The target was the Bacteroides conjugative transposon TraN protein from Chryseobacterium: MILSSVSQPSFCQTLENNCPKSLTYFAYTLPIDGDKWYTPIKYYIQNDLIDLKIIHKEKDELFIRFKIVEKLICDFKDINNCNLKYKVLTYDEETNLYEQRVSEIEFKFSNGKGKIYIQHPNFPQIVSDATSMNESK

The starting design was a helical minibinder of 84 residues: RRRRRRRRRSILATLRSNPAPLRDVLRRVVAADADGENVFSSSELAFLVLLYIQFLAENNDDEDEEEVEEALAEFRSYIIARRQ

Structure prediction before any mutation:
């Protein structure tokens, strides 16, 4: 019996070509309706980085940086319709090193609306409502 | 170090069961860090702030708006200062 030949690297087809090189999504918008406040969160995918920036007082500040170490799902039709899932390492700016613990980030969008999921092993899952539409700059 | 690990475990258990006191949890974490007990890394603090923002979006309370803005500003400023 040749069990090792069953794992032939035909599964080695790169998923990189099916995942976008750059994307921006807008997540977690609290209503601004007179007595509410608004804290926009932007996710920037650029090559092998995912940067989460928080807008506060009209300034984009890097909040969390992730490095993609594995692309688990790359079902990208367009920015409005996709299912992307990555294994990532979180950057620790105090040590200038990436954590060894792996997190997962998933982007699921249909018709320009969707959810972004972050699963770090030490924290409850973070789920954000998100859109692909950028109405401001 | 055993006290630091117990604090970390207690905080994470609280967040799993009931995120409602998350503002107080974050303030206690910041206070502990001021005493030199870095219970969470700066990236972990950012995850805690994301959980707080998620909680606010799901449980918006108009009466706490000014306190919420102040707390978020405090936490963001603390994370930035700690990274320097």

The site lay across several target strands and their neighbouring loops. The binder's third helix rested on a hydrophobic patch that included target Phe63, Ile64, Phe123 and Ile126. Its fourth helix ran from target Trp37, past His56, to the acidic pair Glu93 and Glu94. All structures here were computed, so every effect on binding is a prediction and not a measurement. Each trial made replacements in the best design so far, called the reference, and was judged against it.

What the first variant, L50K/L56V/R82L, did to predicted binding was reduce it sharply. In the reference, binder Leu50 lay against target Phe63 and Ile126, Leu56 grazed target Leu30, and Arg82 formed a salt bridge with target Glu94. The variant could not be placed reliably. Burying a charged lysine among nonpolar side chains was a plausible cause, although the other replacements may have contributed.

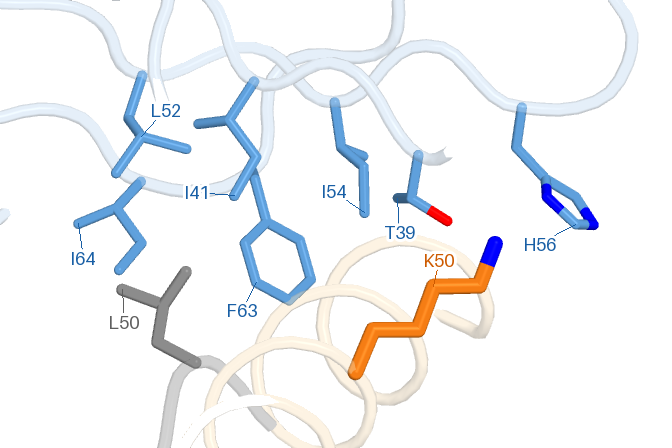
L50K is laid onto the earlier pose near target Ile41, Ile54, Phe63 and Ile64, with the old side chain gray, the new one orange and target residues blue. Throughout, dashed lines are the polar contacts of just the one model drawn; the text follows the consensus of the predictions, so the two can differ.

The A32L change was predicted to be neutral for binding. This position on the binder's second helix made no lasting target contact as either alanine or leucine, so the extra hydrophobic surface apparently had nothing to engage. The starting design remained the reference.

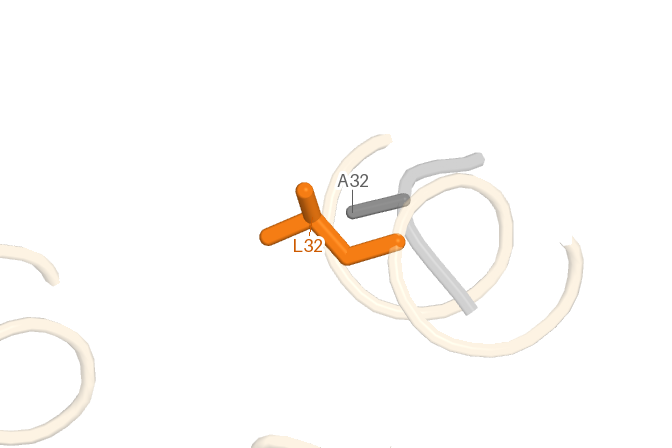
A32L is shown with no target residue close enough to draw.

Next came E44D/L50E/E58S, and modelled affinity worsened greatly. Binder Glu44 had touched target Phe123 while sitting near the like charge of Glu99, whereas binder Glu58 had no steady partner. No dependable pose emerged. Both a positive and a negative charge at binder position 50 had now accompanied large losses, suggesting a need for a nonpolar side chain, though neither was tested alone.

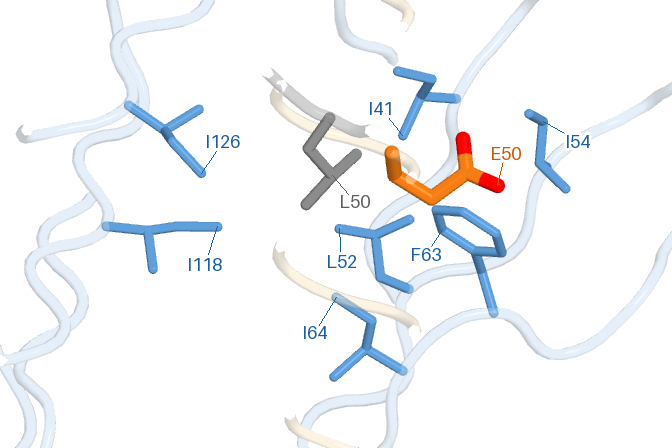
L50E is laid onto the earlier pose near target Phe63, Ile64 and Ile126.

Upon F47L/L56I/N59L, the complex was predicted to form far less readily. Binder Phe47 had nestled among target Ile64, Phe66, Thr90, His120, Phe123 and Ile126, while binder Leu56 was marginal and Asn59 made no stable contact. The variant's placement was uncertain, so the loss could not be assigned to any one replacement, however well connected the old residue had been.

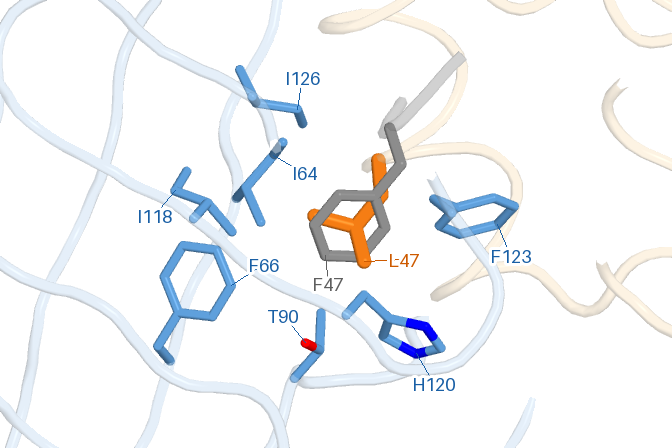
F47L is shown among target Ile64, Phe66, His120, Phe123 and Ile126.

When L12F/R16N/I53K was introduced into the reference, computed binding was severely weakened. On the binder's first helix, Leu12 had leaned on target Phe123 and Arg16 had skimmed target Asn122 and Pro124. On the third, Ile53 had brushed target Thr39 and Ile41. A bulkier ring or a new charge might have fitted poorly, but there was no trustworthy pose in which to check.

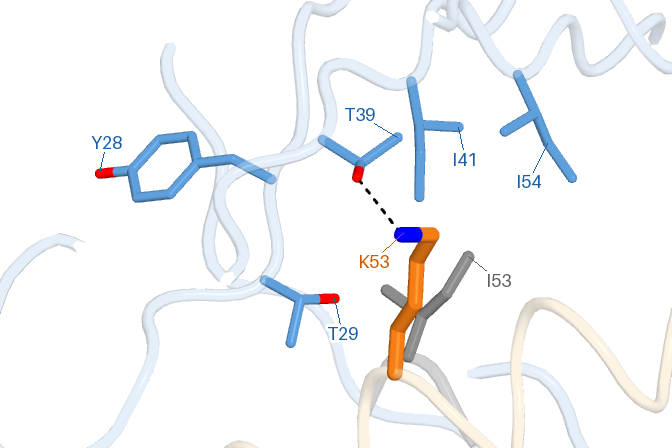
I53K is shown near target Thr29, Thr39, Ile41 and Ile54.

With L48R/A57S/E65D, the design ranked far below the reference in predicted binding. Binder Leu48, Ala57 and Glu65 had rested against target Phe123, Leu30 and Trp37, respectively, and their successors made only glancing contacts. Binder Leu12 also lost target Phe123, and Glu69 lost target Trp37. Poorer coverage of these aromatic side chains probably mattered, since burying them from water is generally favorable.

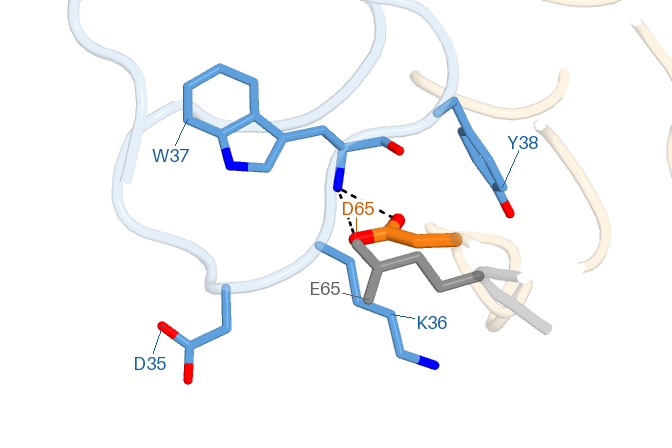
E65D is shown near target Trp37 and Tyr38, with the old binder laid onto the new pose.

The effect of E65K/R82I/R83K was to reduce expected binding. On the binder's fourth helix, Lys65 gave up target Trp37 and only grazed Pro31, while Ile82 could not keep the salt bridge to target Glu94. Binder Lys83 retained arginine's hydrogen bond to the target Phe63 backbone and its packing against Glu93, but not the salt bridge to that glutamate. Conserving a charge did not conserve its pairing.

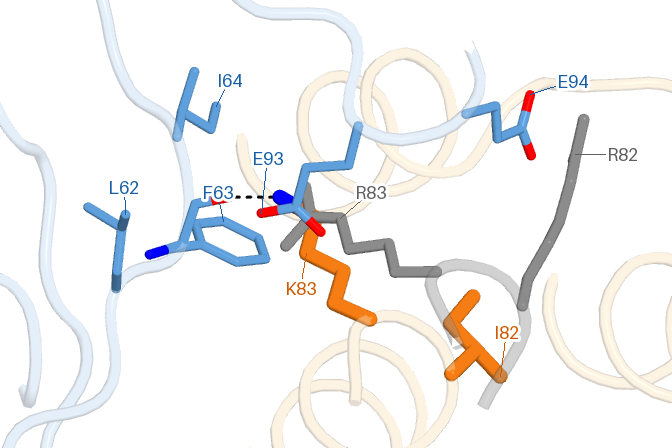
R83K and R82I are shown near target Phe63, Glu93 and Glu94.

The S77D change was neutral for modelled binding. Binder Ser77 had no regular partner, and the aspartate gained a hydrogen bond to target His56. An exposed hydrogen bond competes with water, which may explain why it brought no clear benefit. The replacement was not kept.

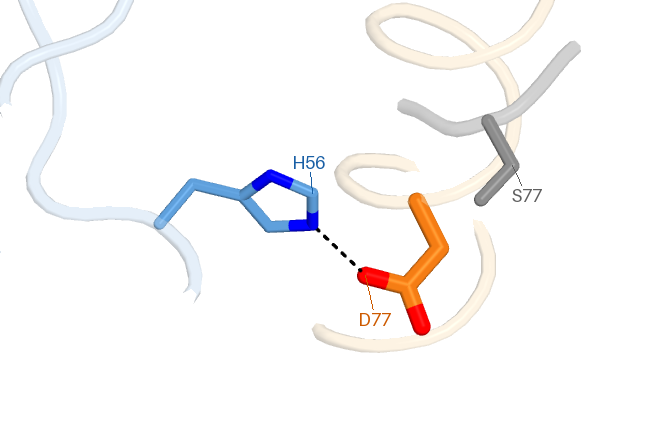
S77D is shown beside target His56.

The next trial was R83E, and predicted affinity was maintained. The binder's new glutamate still touched target Glu93, but faced a like charge and lost both the salt bridge and the backbone hydrogen bond. The pose shifted, bringing binder Leu72 against target Ile54 and Ala73 against target His56. These gains may have offset the losses, or Arg83 may have contributed less than its contacts implied. The reference stayed unchanged.

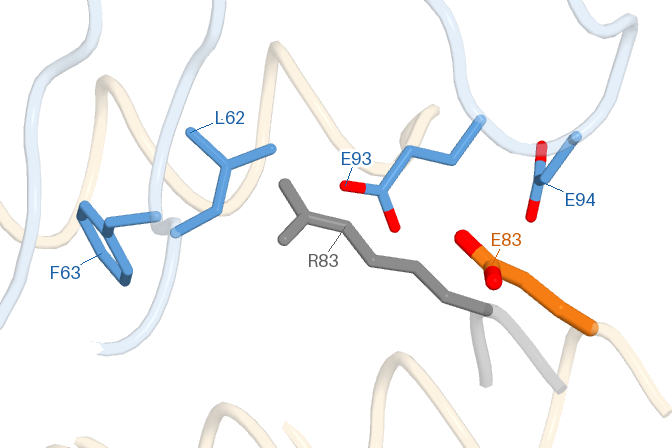
R83E is shown near target Phe63, Glu93 and Glu94.

Upon E44T/A57S/E65K, the complex was expected to form less readily. Binder Thr44 still met target Phe123, but Ser57 hardly reached target Leu30 and Lys65 had no steady contact. The binder moved, with its Ala46, Val49 and Leu50 leaving target Phe63 for Leu62, Ile54 and Ile41, respectively. Any relief from removing the negative charge near target Glu99 was apparently outweighed.

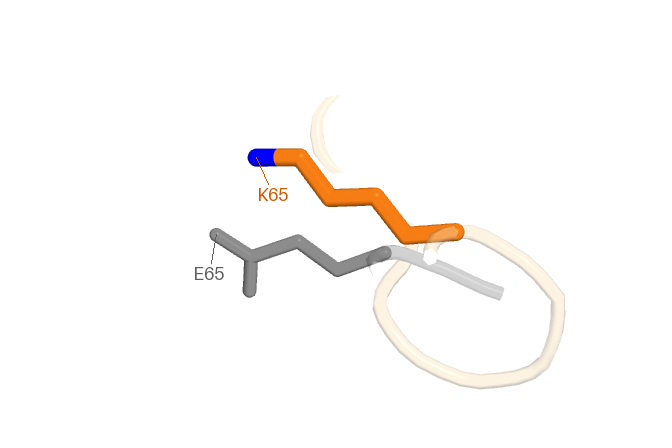
E65K is shown with the old binder laid onto the new pose and no target residue near enough to draw.

When F47L/Q54D/R76I was introduced, predicted binding improved, and this variant became the reference. Binder Leu47 kept target Ile64, His120, Phe123 and Ile126 while releasing Phe66 and Thr90. Binder Asp54 lay against target Val127, without glutamine's hydrogen bond to that backbone. Where binder Arg76 had met target Ile54 and His56, isoleucine met His56, Asp60 and Leu62.

Binder Ala46, Val49 and Leu50 again left target Phe63, so that departure was not decisive in itself. Better nonpolar packing around target Leu62 may have helped, but no replacement was isolated. F47L had earlier belonged to a much poorer variant, which shows the risk of judging one replacement by its group.

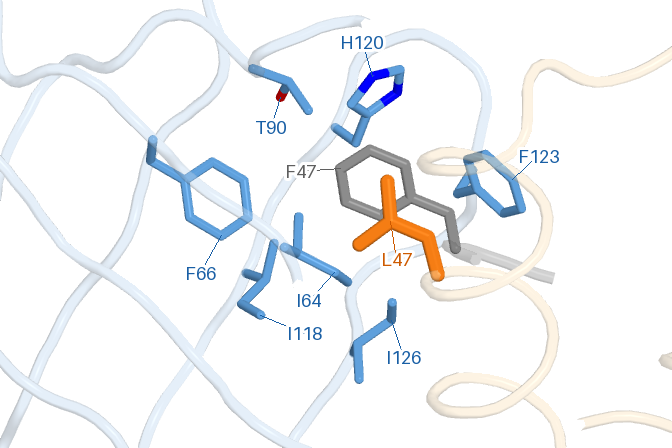
F47L is shown with target Ile64, Phe66, Thr90, His120, Phe123 and Ile126.

With E65K, the design ranked alongside the new reference in predicted binding and was not kept. Binder Glu65 by now only skimmed target Trp37, whereas lysine lay along Lys36 and Trp37 and hydrogen-bonded to the backbone of target Asp35. The cost of ordering a long, flexible side chain may have cancelled those gains.

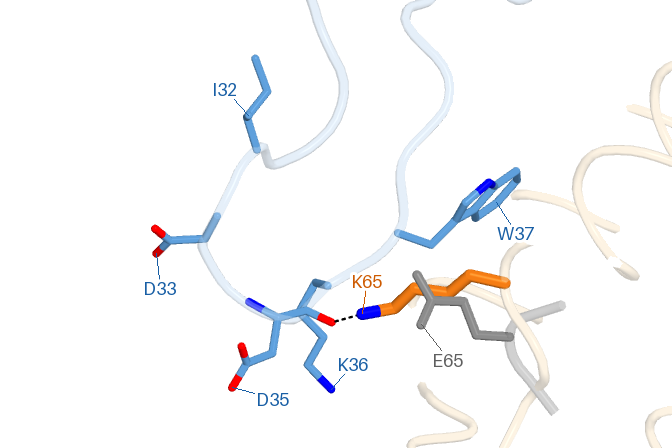
E65K is shown beside target Asp35, Lys36 and Trp37.

What E44A/L48I/A73V did to computed binding was reduce it. Binder Ala44 lost glutamate's hydrogen bond to target Asn122 and most of its contact with Phe123. Binder Ile48 still met that ring, and Val73 only brushed target Tyr38 and His56. The pose shifted, separating binder Phe40 from target Phe123 and Val68 from target Trp37. Thinner packing on these aromatics was again a possible cause.

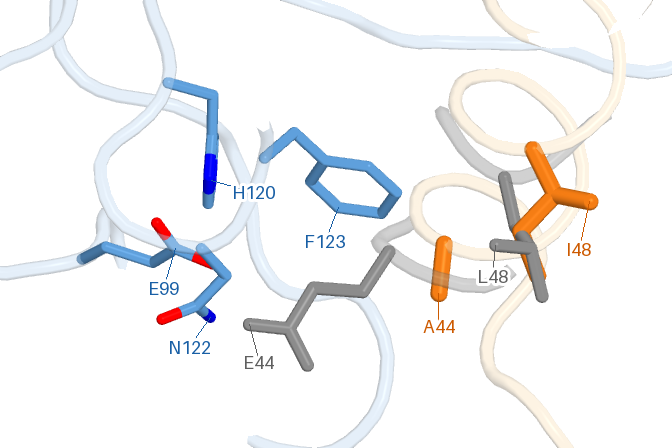
E44A and L48I are shown near target Glu99, His120, Asn122 and Phe123.

The L56I change helped predicted binding and was carried forward. The binder residue merely traded a faint contact with target Leu30 for one with Trp37, which did not explain the gain. Elsewhere, binder Leu15 took up target Phe123 as Leu12 moved to target Asn122, so the beta-branched isoleucine may have adjusted how the helices sat. With F47L and L56I both accepted, the earlier loss with F47L/L56I/N59L pointed to N59L or to the absence of Q54D/R76I.

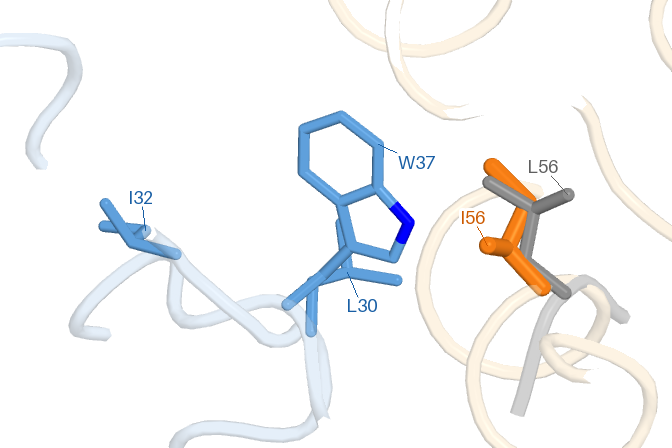
L56I is shown near target Leu30, Ile32 and Trp37.

R5L followed, and modelled affinity worsened. Neither residue at this position on the binder's first helix held a target contact. Yet binder Glu44 lost its packing against target His120, and Leu47 lost target Ile118. The effect seemed indirect, and the contacts did not reveal its origin.

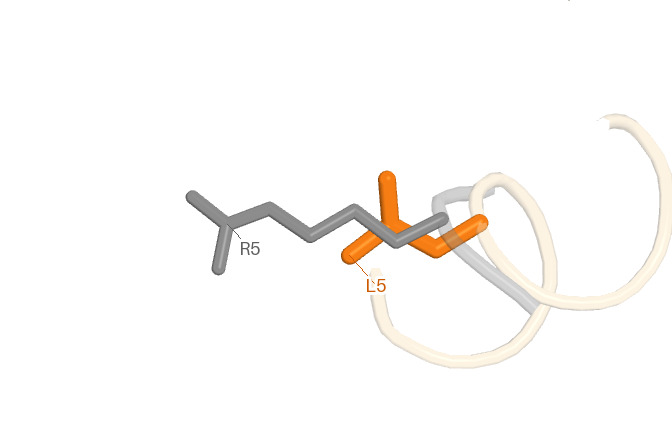
R5L is shown with no target residue within drawing distance.

Upon L50Q/L51N/E66Q, the complex was predicted to form much less readily. Binder Leu50 had covered target Ile41 and Ile126, and Leu51 had covered target Pro124 and Ile126, while binder Glu66 had no stable partner. No convincing pose was found. Amides shed water at a cost that a nonpolar patch cannot repay with hydrogen bonds, so even uncharged polar residues seemed unsuitable here.

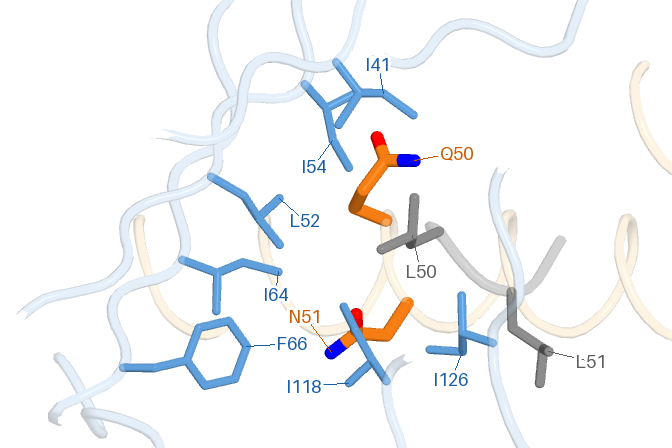
L50Q and L51N are laid onto the earlier pose near target Ile41, Ile64 and Ile126.

When R16Q/A73D/I79A was introduced, expected binding was left essentially unchanged, and the reference was retained. Binder position 16 stayed peripheral, and Ala79 touched target Leu62 as isoleucine had. Where binder Ala73 had grazed target His56, aspartate hydrogen-bonded to it and formed a salt bridge with Lys57. Binder Glu69 lost its own hydrogen bond to that histidine, however, so the new bond may have been only an exchange.

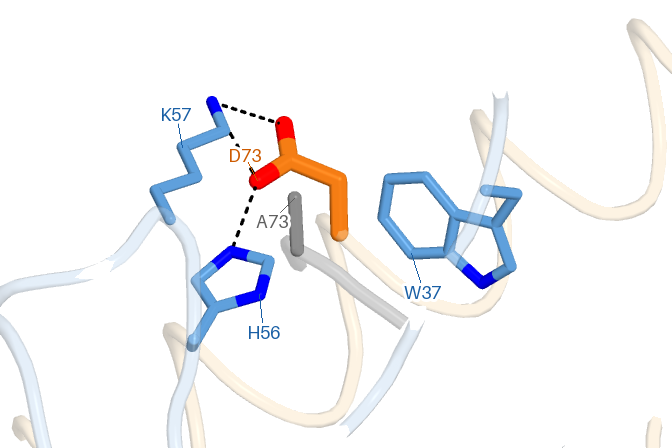
A73D is shown near target Trp37, His56 and Lys57.

The best design overall carried F47L/Q54D/L56I/R76I, had a confidently modelled interface and was predicted to bind far better than the start: RRRRRRRRRSILATLRSNPAPLRDVLRRVVAADADGENVFSSSELALLVLLYIDFIAENNDDEDEEEVEEALAEFISYIIARRQ

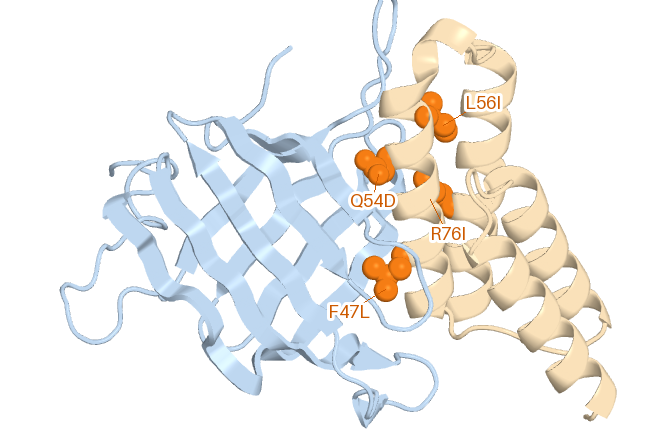
The final complex is shown with the target pale blue, the binder pale orange and the side chains of F47L/Q54D/L56I/R76I as orange spheres.

For this target, the predictions favored a nonpolar face on the binder's third helix. Ala46, Leu47, Leu48, Leu50 and Leu51 together covered target Ile41, Leu62, Ile64, Phe123, Pro124 and Ile126, and binder position 47 did not need an aromatic ring. Isoleucine was preferred to leucine at binder position 56, while Leu47, Asp54 and Ile76 were supported only as a set. Around this core, the favored binder kept Glu44 against target Asn122 and Phe123, and Glu65, Val68 and Glu69 against target Trp37. Its Arg82 and Arg83 paired with target Glu94 and Glu93, although position 83 tolerated charge reversal.

The predictions disfavored variants with charged or polar residues at binder positions 48, 50 and 51, or shorter ones at 44, though all of these came with other replacements. Leucine in place of binder Arg5 was disfavored on its own, despite making no steady contact. Extra polar contacts from binder positions 65, 73 and 77 brought no clear predicted gain, so preserving the hydrophobic core appeared more valuable than adding bonds at its rim.